# A helical minibinder against a HigA family antidote protein

The starting design was a 63-residue, three-helix minibinder that lay against its target mainly through helices 1 and 3. The target was an addiction module antidote protein of the HigA family, from Prevotellaceae.

Target sequence: MITLKDVDPNMIANNLTPQHVSAPGYLLADEIAERGITVERFAQLTGIDAESLRGIIDGQAPITPAHAMIFEAALGIRANIWLGLQADYDMQKERSNKSFVERLRSIRKIAAVL

Starting design: SEEERTFRFYLKTLADGDFTPEEFEALEREINAAAAQMPDPDHRGALERATRKTKRKTLAAHQ

Modelled complex:
């Protein structure tokens, strides 16, 4: 196991605050492109329709557990990686919603007096 | 796991970051060290491919 303590975690990774958040379909697009496979061919190989795959790549549809298991079987990247990337993306999107964040703060204040 | 968290962290950093060549060089060294410690060869391969893609983007942006 490697930790970030042997590399200054605030010099590169933490000091490179993202200006945007990419949906995890970028990994799917990159992996099939590196293998020289079109989305249509990947759809044929996996049984997932091409429109669903394009939705994932474009960030319009989530990676589900079934998708994650299929992507592991086809590409070797573990299902938990796919699902973790999706969860991270979903959380980052919610954190950028200021009205939702204010609502959470209000809920916390109410819960603190229960 | 820690490997899975580290792998996701670097993938997101590579995908979402915008780097000078100097920043990327330091990041690349950091990632190569982390990849050497990853037991899963498919994860190492994916990280190497993502690093290569980001290197190309970084060099093209400074041409």
């Amino acid at each position: 196991m490697i930790t970030l303590k042997d590399v200054d975690p605030n010099m590169i990774a933490n000091n490179l605050t993202p200006q945007h958040v990419s949906a995890p379909g970028y990994l799917l697009a990159d992996e099939i492109a590196e293998r020289g496979i079109t989305v249509e061919r990947f759809a044929q190989l996996t049984g997932i329709d091409a429109e669903s795959l394009r939705g994932i790549i474009d960030g319009q549809a989530p990676i589900t557990p079934a998708h994650a298991m299929i992507f592991e079987a086809a590409l070797g990247i573990r299902a938990n990686i796919w699902l973790g990337l999706q969860a991270d993306y979903d959380m980052q999107k919610e954190r950028s919603n200021k009205s939702f964040v204010e609502r959470l703060r209000s809920i916390r204040k109410i819960a603190a007096v229960l | 796991s820690e490997e899975e968290r580290t792998f996701r962290f670097y993938l997101k950093t590579l995908a979402d970051g915008d780097f000078t060549p100097e920043e990327f060089e330091a990041l690349e060294r950091e990632i190569n060290a982390a990849a050497a410690q990853m037991p899963d060869p498919d994860h190492r391969g994916a990280l190497e491919r993502a690093t290569r893609k980001t290197k190309r983007k970084t060099l093209a942006a400074h041409q």

Binder helix 1 covered a largely nonpolar surface formed by target Y26, L27, I81 and L85, and made salt bridges to target D88. Helix 3 ran from the target's G76–R78 loop to its acidic D30, E31 and E34. All structures and binding outcomes here were computed, and none was tested by experiment. Each variant was made from the best design so far, called the template, and compared with it.

## The helix 2 edge and the target's loop

The first variant changed E to G at position 30, in helix 2, where the glutamate rested against target V7. Predicted binding was about the same, and the template stayed. Glycine hardly reached V7, while binder L11 gained a backbone hydrogen bond to target Y26. The glutamate's contact seemed to contribute little.

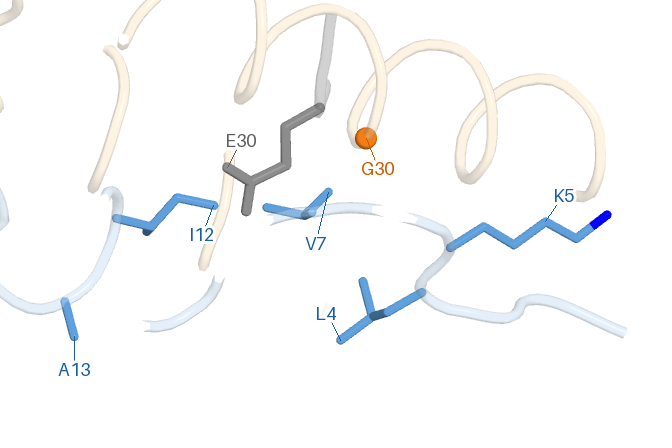
E to G at position 30 near target V7, I12 and A13, with the old side chain gray, the new residue orange and target residues blue. Only one of the repeated predictions is pictured each time, with dashes for its possible hydrogen bonds; the text counts only contacts that most of the models share.

Next came H to R at position 43, in helix 3. The histidine lay against target I77, R78 and I81 and hydrogen-bonded to the R78 backbone. This variant was predicted to bind far more weakly and was dropped. No reliable pose emerged, but a long, positive side chain would plausibly be unwelcome beside target R78.

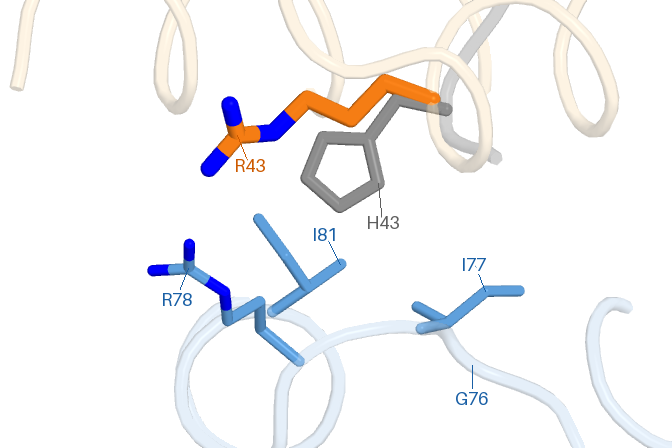
H to R at position 43, with target G76, I77, R78 and I81.

## Along helices 1 and 3

Two changes came together in helix 1: A to W at position 15 and D to Y at position 16. The alanine touched target Y26, and the aspartate hydrogen-bonded to the side chain and backbone of target S22. The pair was predicted to bind more weakly and was set aside. Its placement was uncertain. Adjacent aromatic rings may have crowded the site, though neither could be blamed individually.

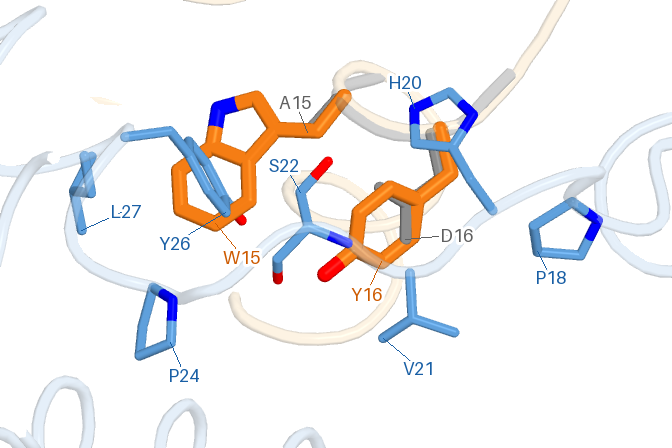
A to W at position 15 and D to Y at position 16, laid onto the earlier design's pose, with target H20, S22, Y26 and L27.

In helix 3, D to N at position 42 removed the charge from a residue touching target G76. Predicted binding barely moved, so the aspartate remained. Asparagine made the same contact, suggesting that charge mattered little there.

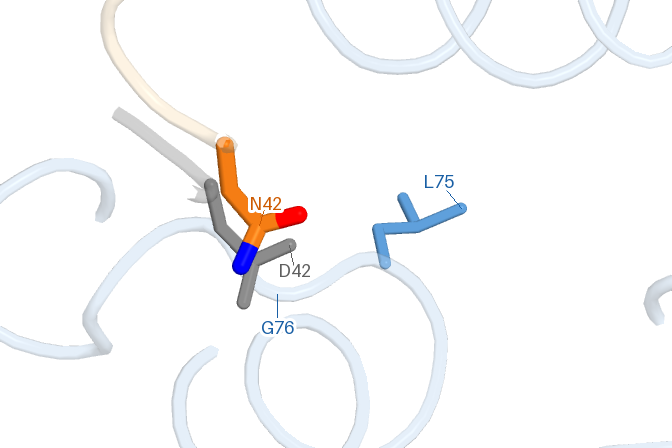
D to N at position 42, with target L75 and G76.

The change of K to Y at position 12 replaced a helix 1 lysine that lay across target L85 and formed a salt bridge with target D88. Weaker binding was predicted, and the lysine stayed. The complex could not be modelled with confidence, but tyrosine has no positive charge to offer D88, which was a likely cost.

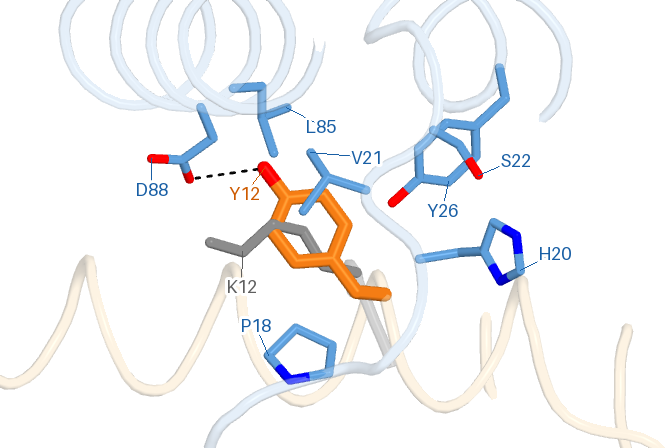
K to Y at position 12, with target Y26, L85 and D88.

Also in helix 1, F to Y at position 9 added a hydroxyl to a ring that only grazed target L4. The variant was expected to bind about as tightly as the template and was not adopted. Tyrosine settled more fully against L4, apparently a peripheral contact of little value.

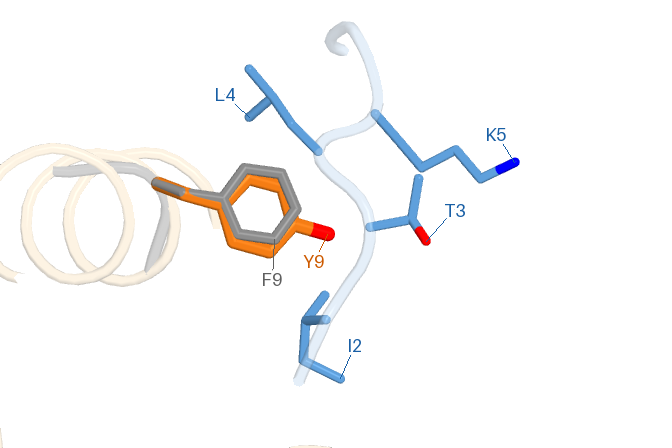
F to Y at position 9, with the old binder laid onto the new pose beside target I2, T3, L4 and K5.

Next door, R to L at position 8 replaced an arginine that stretched over target I81, G84 and L85 to pair with D88. This variant was predicted to bind more weakly and was discarded. It gave no dependable pose. Leucine could supply nonpolar surface, but probably left the target carboxylate short of a polar partner.

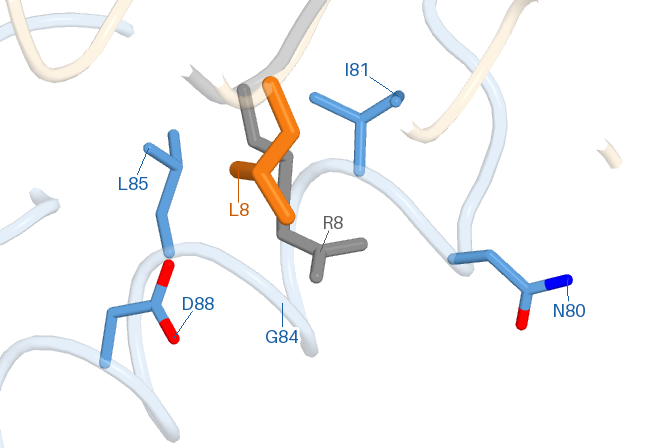
R to L at position 8, with target I81, G84, L85 and D88.

The lysine contacting target L85 and D88 was changed again, this time K to F at position 12. The prediction was for weaker binding, and the template stood. Although the geometry was unresolved, the similar results for phenylalanine and tyrosine pointed to the lost charge or a poorly fitting ring.

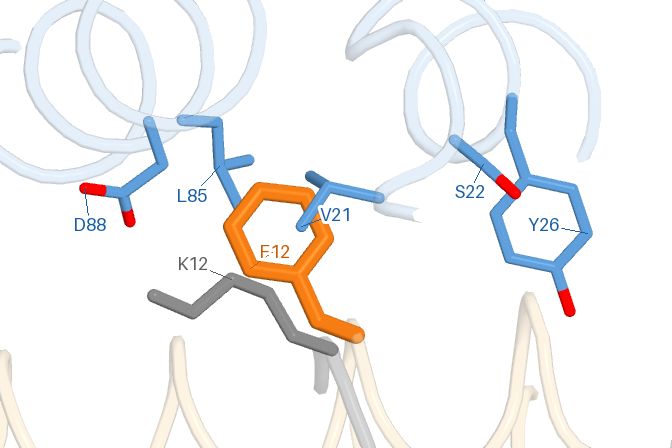
K to F at position 12, with target Y26, L85 and D88.

On helix 3, A to R at position 46 enlarged a residue that sat against target I77. Binding was predicted to weaken, so alanine was retained. There was no trustworthy pose to inspect, but a space suited to a methyl group may not have held arginine.

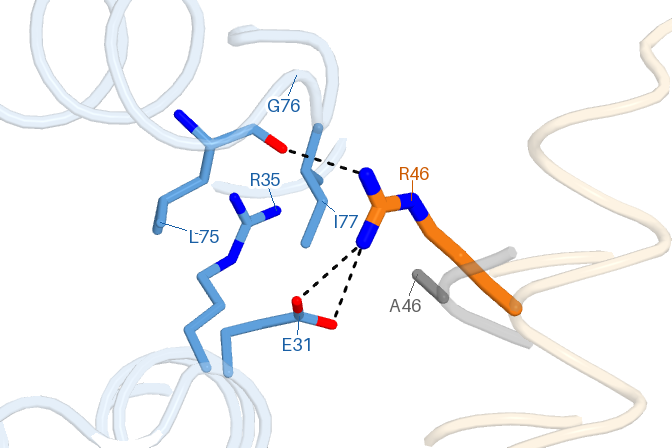
A to R at position 46, with target E31, R35, G76 and I77.

Another variant combined F to N at position 9 with R to A at position 49. The phenylalanine brushed target L4, while the helix 3 arginine paired with target E31, touched E34 and lay near the like-charged R35. The combination was predicted to bind far more weakly and was dropped. It could not be placed reliably. Losing the salt bridge was a plausible cause, but asparagine might also have destabilized helix 1, and the effects were not separated.

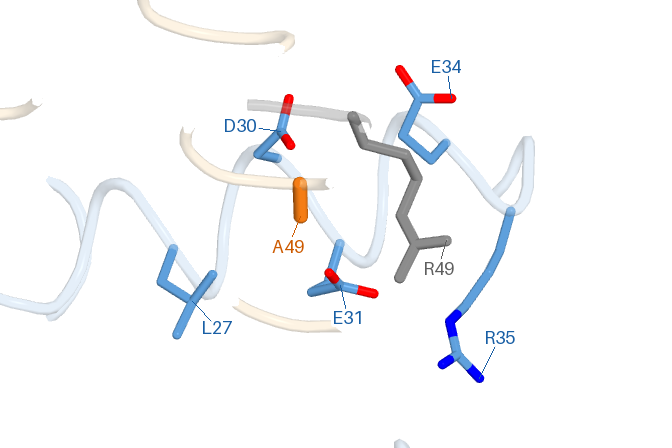
R to A at position 49, with target L27, D30, E31, E34 and R35.

## Charged residues around the nonpolar patch

Early in helix 1, E to D at position 4 shortened an acidic side chain that leaned on target I81. This variant was predicted to bind more tightly and became the template. Aspartate kept that contact and added a salt bridge to target R78, probably because the shorter chain positioned its carboxylate better. Elsewhere, binder F9 met target N14, binder D16 met target H20, and binder E30 hydrogen-bonded to the backbone of target A13, so the benefit may not have been wholly local.

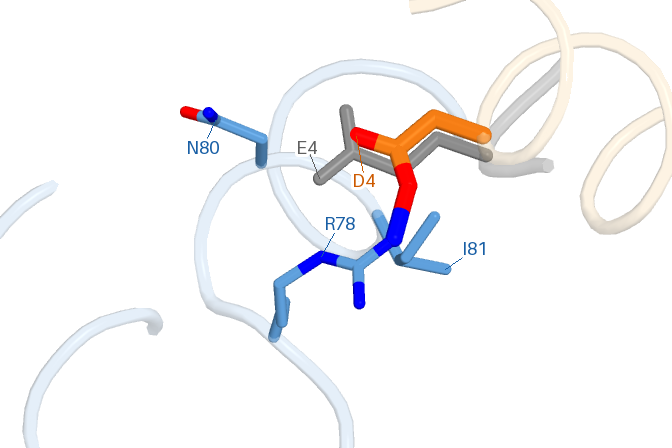
E to D at position 4, with target R78, N80 and I81.

In helix 3, K to N at position 53 replaced the salt-bridge partner of target D30. Against the new template, the variant was predicted to bind more weakly, and it was not kept. Asparagine hydrogen-bonded to target E34 instead, a neutral contact that apparently did not make up for the ion pair.

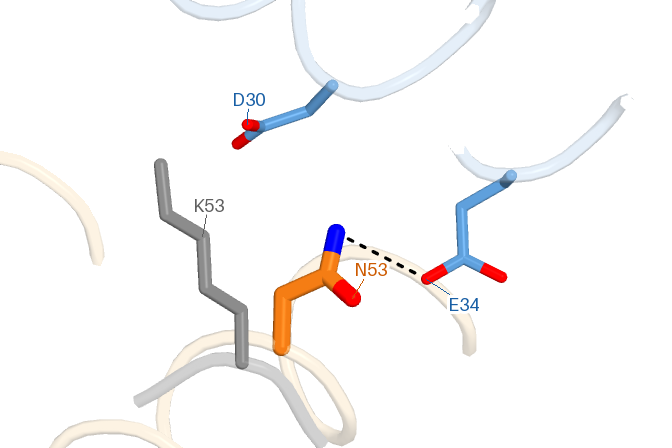
K to N at position 53, with target D30 and E34.

## Contacts with the target's backbone

Then came D to Q at position 16. In this template, the aspartate made a backbone-to-backbone hydrogen bond with target Q19, touched H20 and V21, and hydrogen-bonded to S22. Predicted binding was essentially unchanged, as was the template. Glutamine retained only the H20 contact, while binder K12 reached target V21 and binder E23 reached target L16. The aspartate's hydrogen bonds appeared dispensable or readily offset.

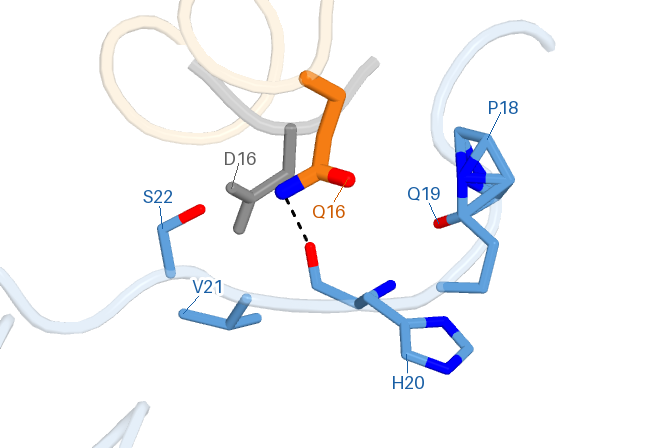
D to Q at position 16, with target Q19, H20, V21 and S22.

The next variant paired F to A at position 9 with H to R at position 43. The phenylalanine now rested on target A13 and N14, and the histidine still contacted target I77, R78 and I81. Far weaker binding was predicted, and both changes were discarded. The binder shifted, alanine found no stable contact, and the new arginine sat near target R78. Binder F19 lost target L16, binder E30 lost target A13, and binder D40 lost its salt bridge to target R78. Since this arginine had been very costly alone, charge repulsion seemed the likelier cause.

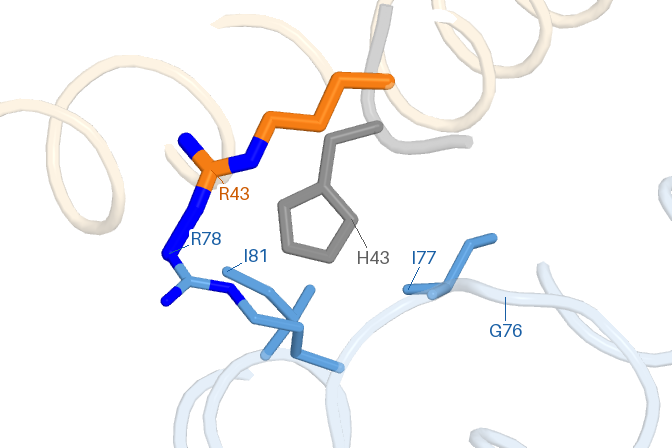
H to R at position 43 in the paired variant, with target G76, I77, R78 and I81.

D to S at position 16 was then combined with H to Q at position 43. The aspartate had engaged the target's Q19–S22 stretch, and the histidine its I77, R78 and I81. This variant was predicted to bind more tightly, and both changes entered the template. Serine made no persistent contact, while glutamine lay against target R78 and preserved the hydrogen bond to its backbone. A neutral amide may have suited that loop, but neither change was tested alone, and the contacts did not explain the gain.

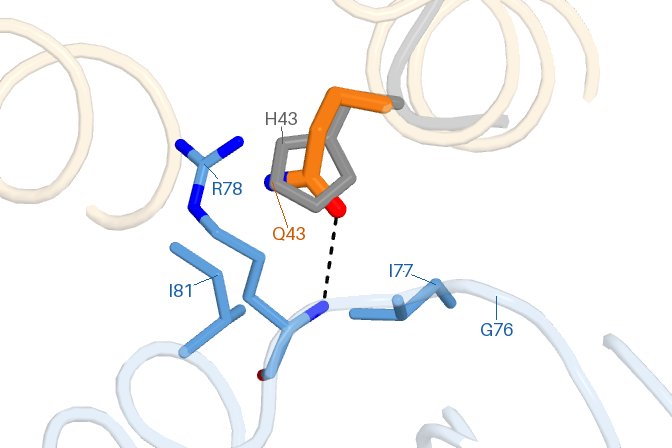
H to Q at position 43, with target G76, I77, R78 and I81.

## Helix 1 against the target's I81–D88 face

The change of R to H at position 8 again replaced the arginine spanning target I81, G84, L85 and D88. The variant was predicted to bind about as tightly, and arginine stayed. Histidine touched G84 and L85 and hydrogen-bonded to D88. Meanwhile, binder D4 gained packing against target R78, and binder K12 lost it against target L85. Together with the leucine result on an earlier template, this suggested that a polar partner for D88 mattered more here than a full charge.

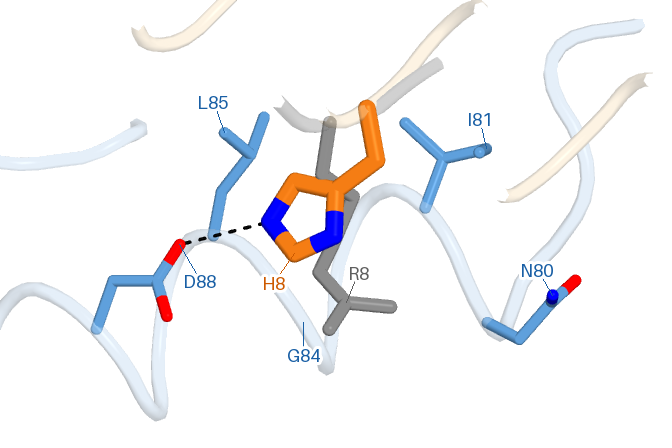
R to H at position 8, with target I81, G84, L85 and D88.

Beside it, F to L at position 7 exchanged an aromatic ring resting on target I81 for a smaller, branched side chain. The variant was predicted to bind far more tightly and became the template. Leucine contacted the same isoleucine, and binder R8 lost its contact with target L85. Leucine may have fitted the interface or the binder's own core better, but the contacts did not account for so large a gain.

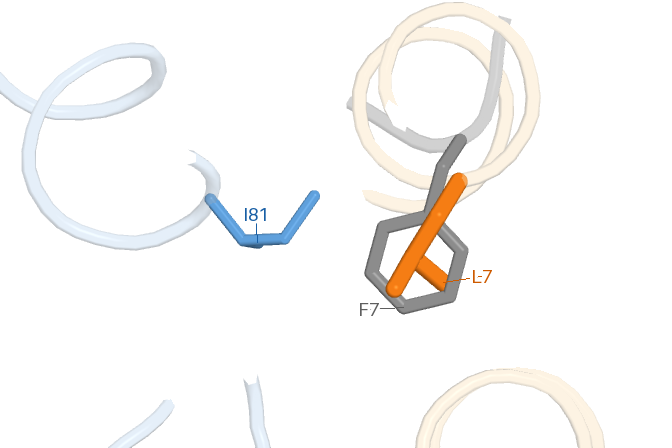
F to L at position 7, with target I81.

## The whole interface

The best design carried D4, L7, S16 and Q43. It had a confidently modelled interface and was predicted to bind far more tightly than the start.

Final design: SEEDRTLRFYLKTLASGDFTPEEFEALEREINAAAAQMPDPDQRGALERATRKTKRKTLAAHQ

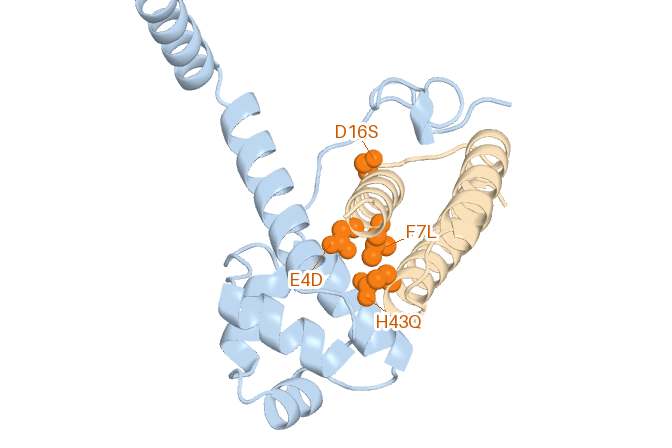
The final complex, with the target pale blue, the binder pale orange and side chains that differ from the start as orange spheres.

On helix 1, the predictions favored aspartate at position 4 to meet target R78, which binder E3 and D40 also paired with in the final model. They favored leucine over phenylalanine at position 7, against target I81, while binder L11 and A15 covered target L27 and Y26. Target D88 was best served by lysine at position 12 and a polar donor, arginine or histidine, at position 8.

On helix 3, they favored a neutral hydrogen-bonding residue at position 43, a small one at 46 and lysine at 53 for target D30. Arginine at 49, facing target E31, probably mattered too. Binder positions 9, 16, 30 and 42 each tolerated a change. The things to avoid, by these predictions, were arginine at 43 above all, arginine at 46, aromatic rings at 12 or at 15 and 16 together, leucine at 8, and the loss of positive charge opposite the target's D30–E34 stretch.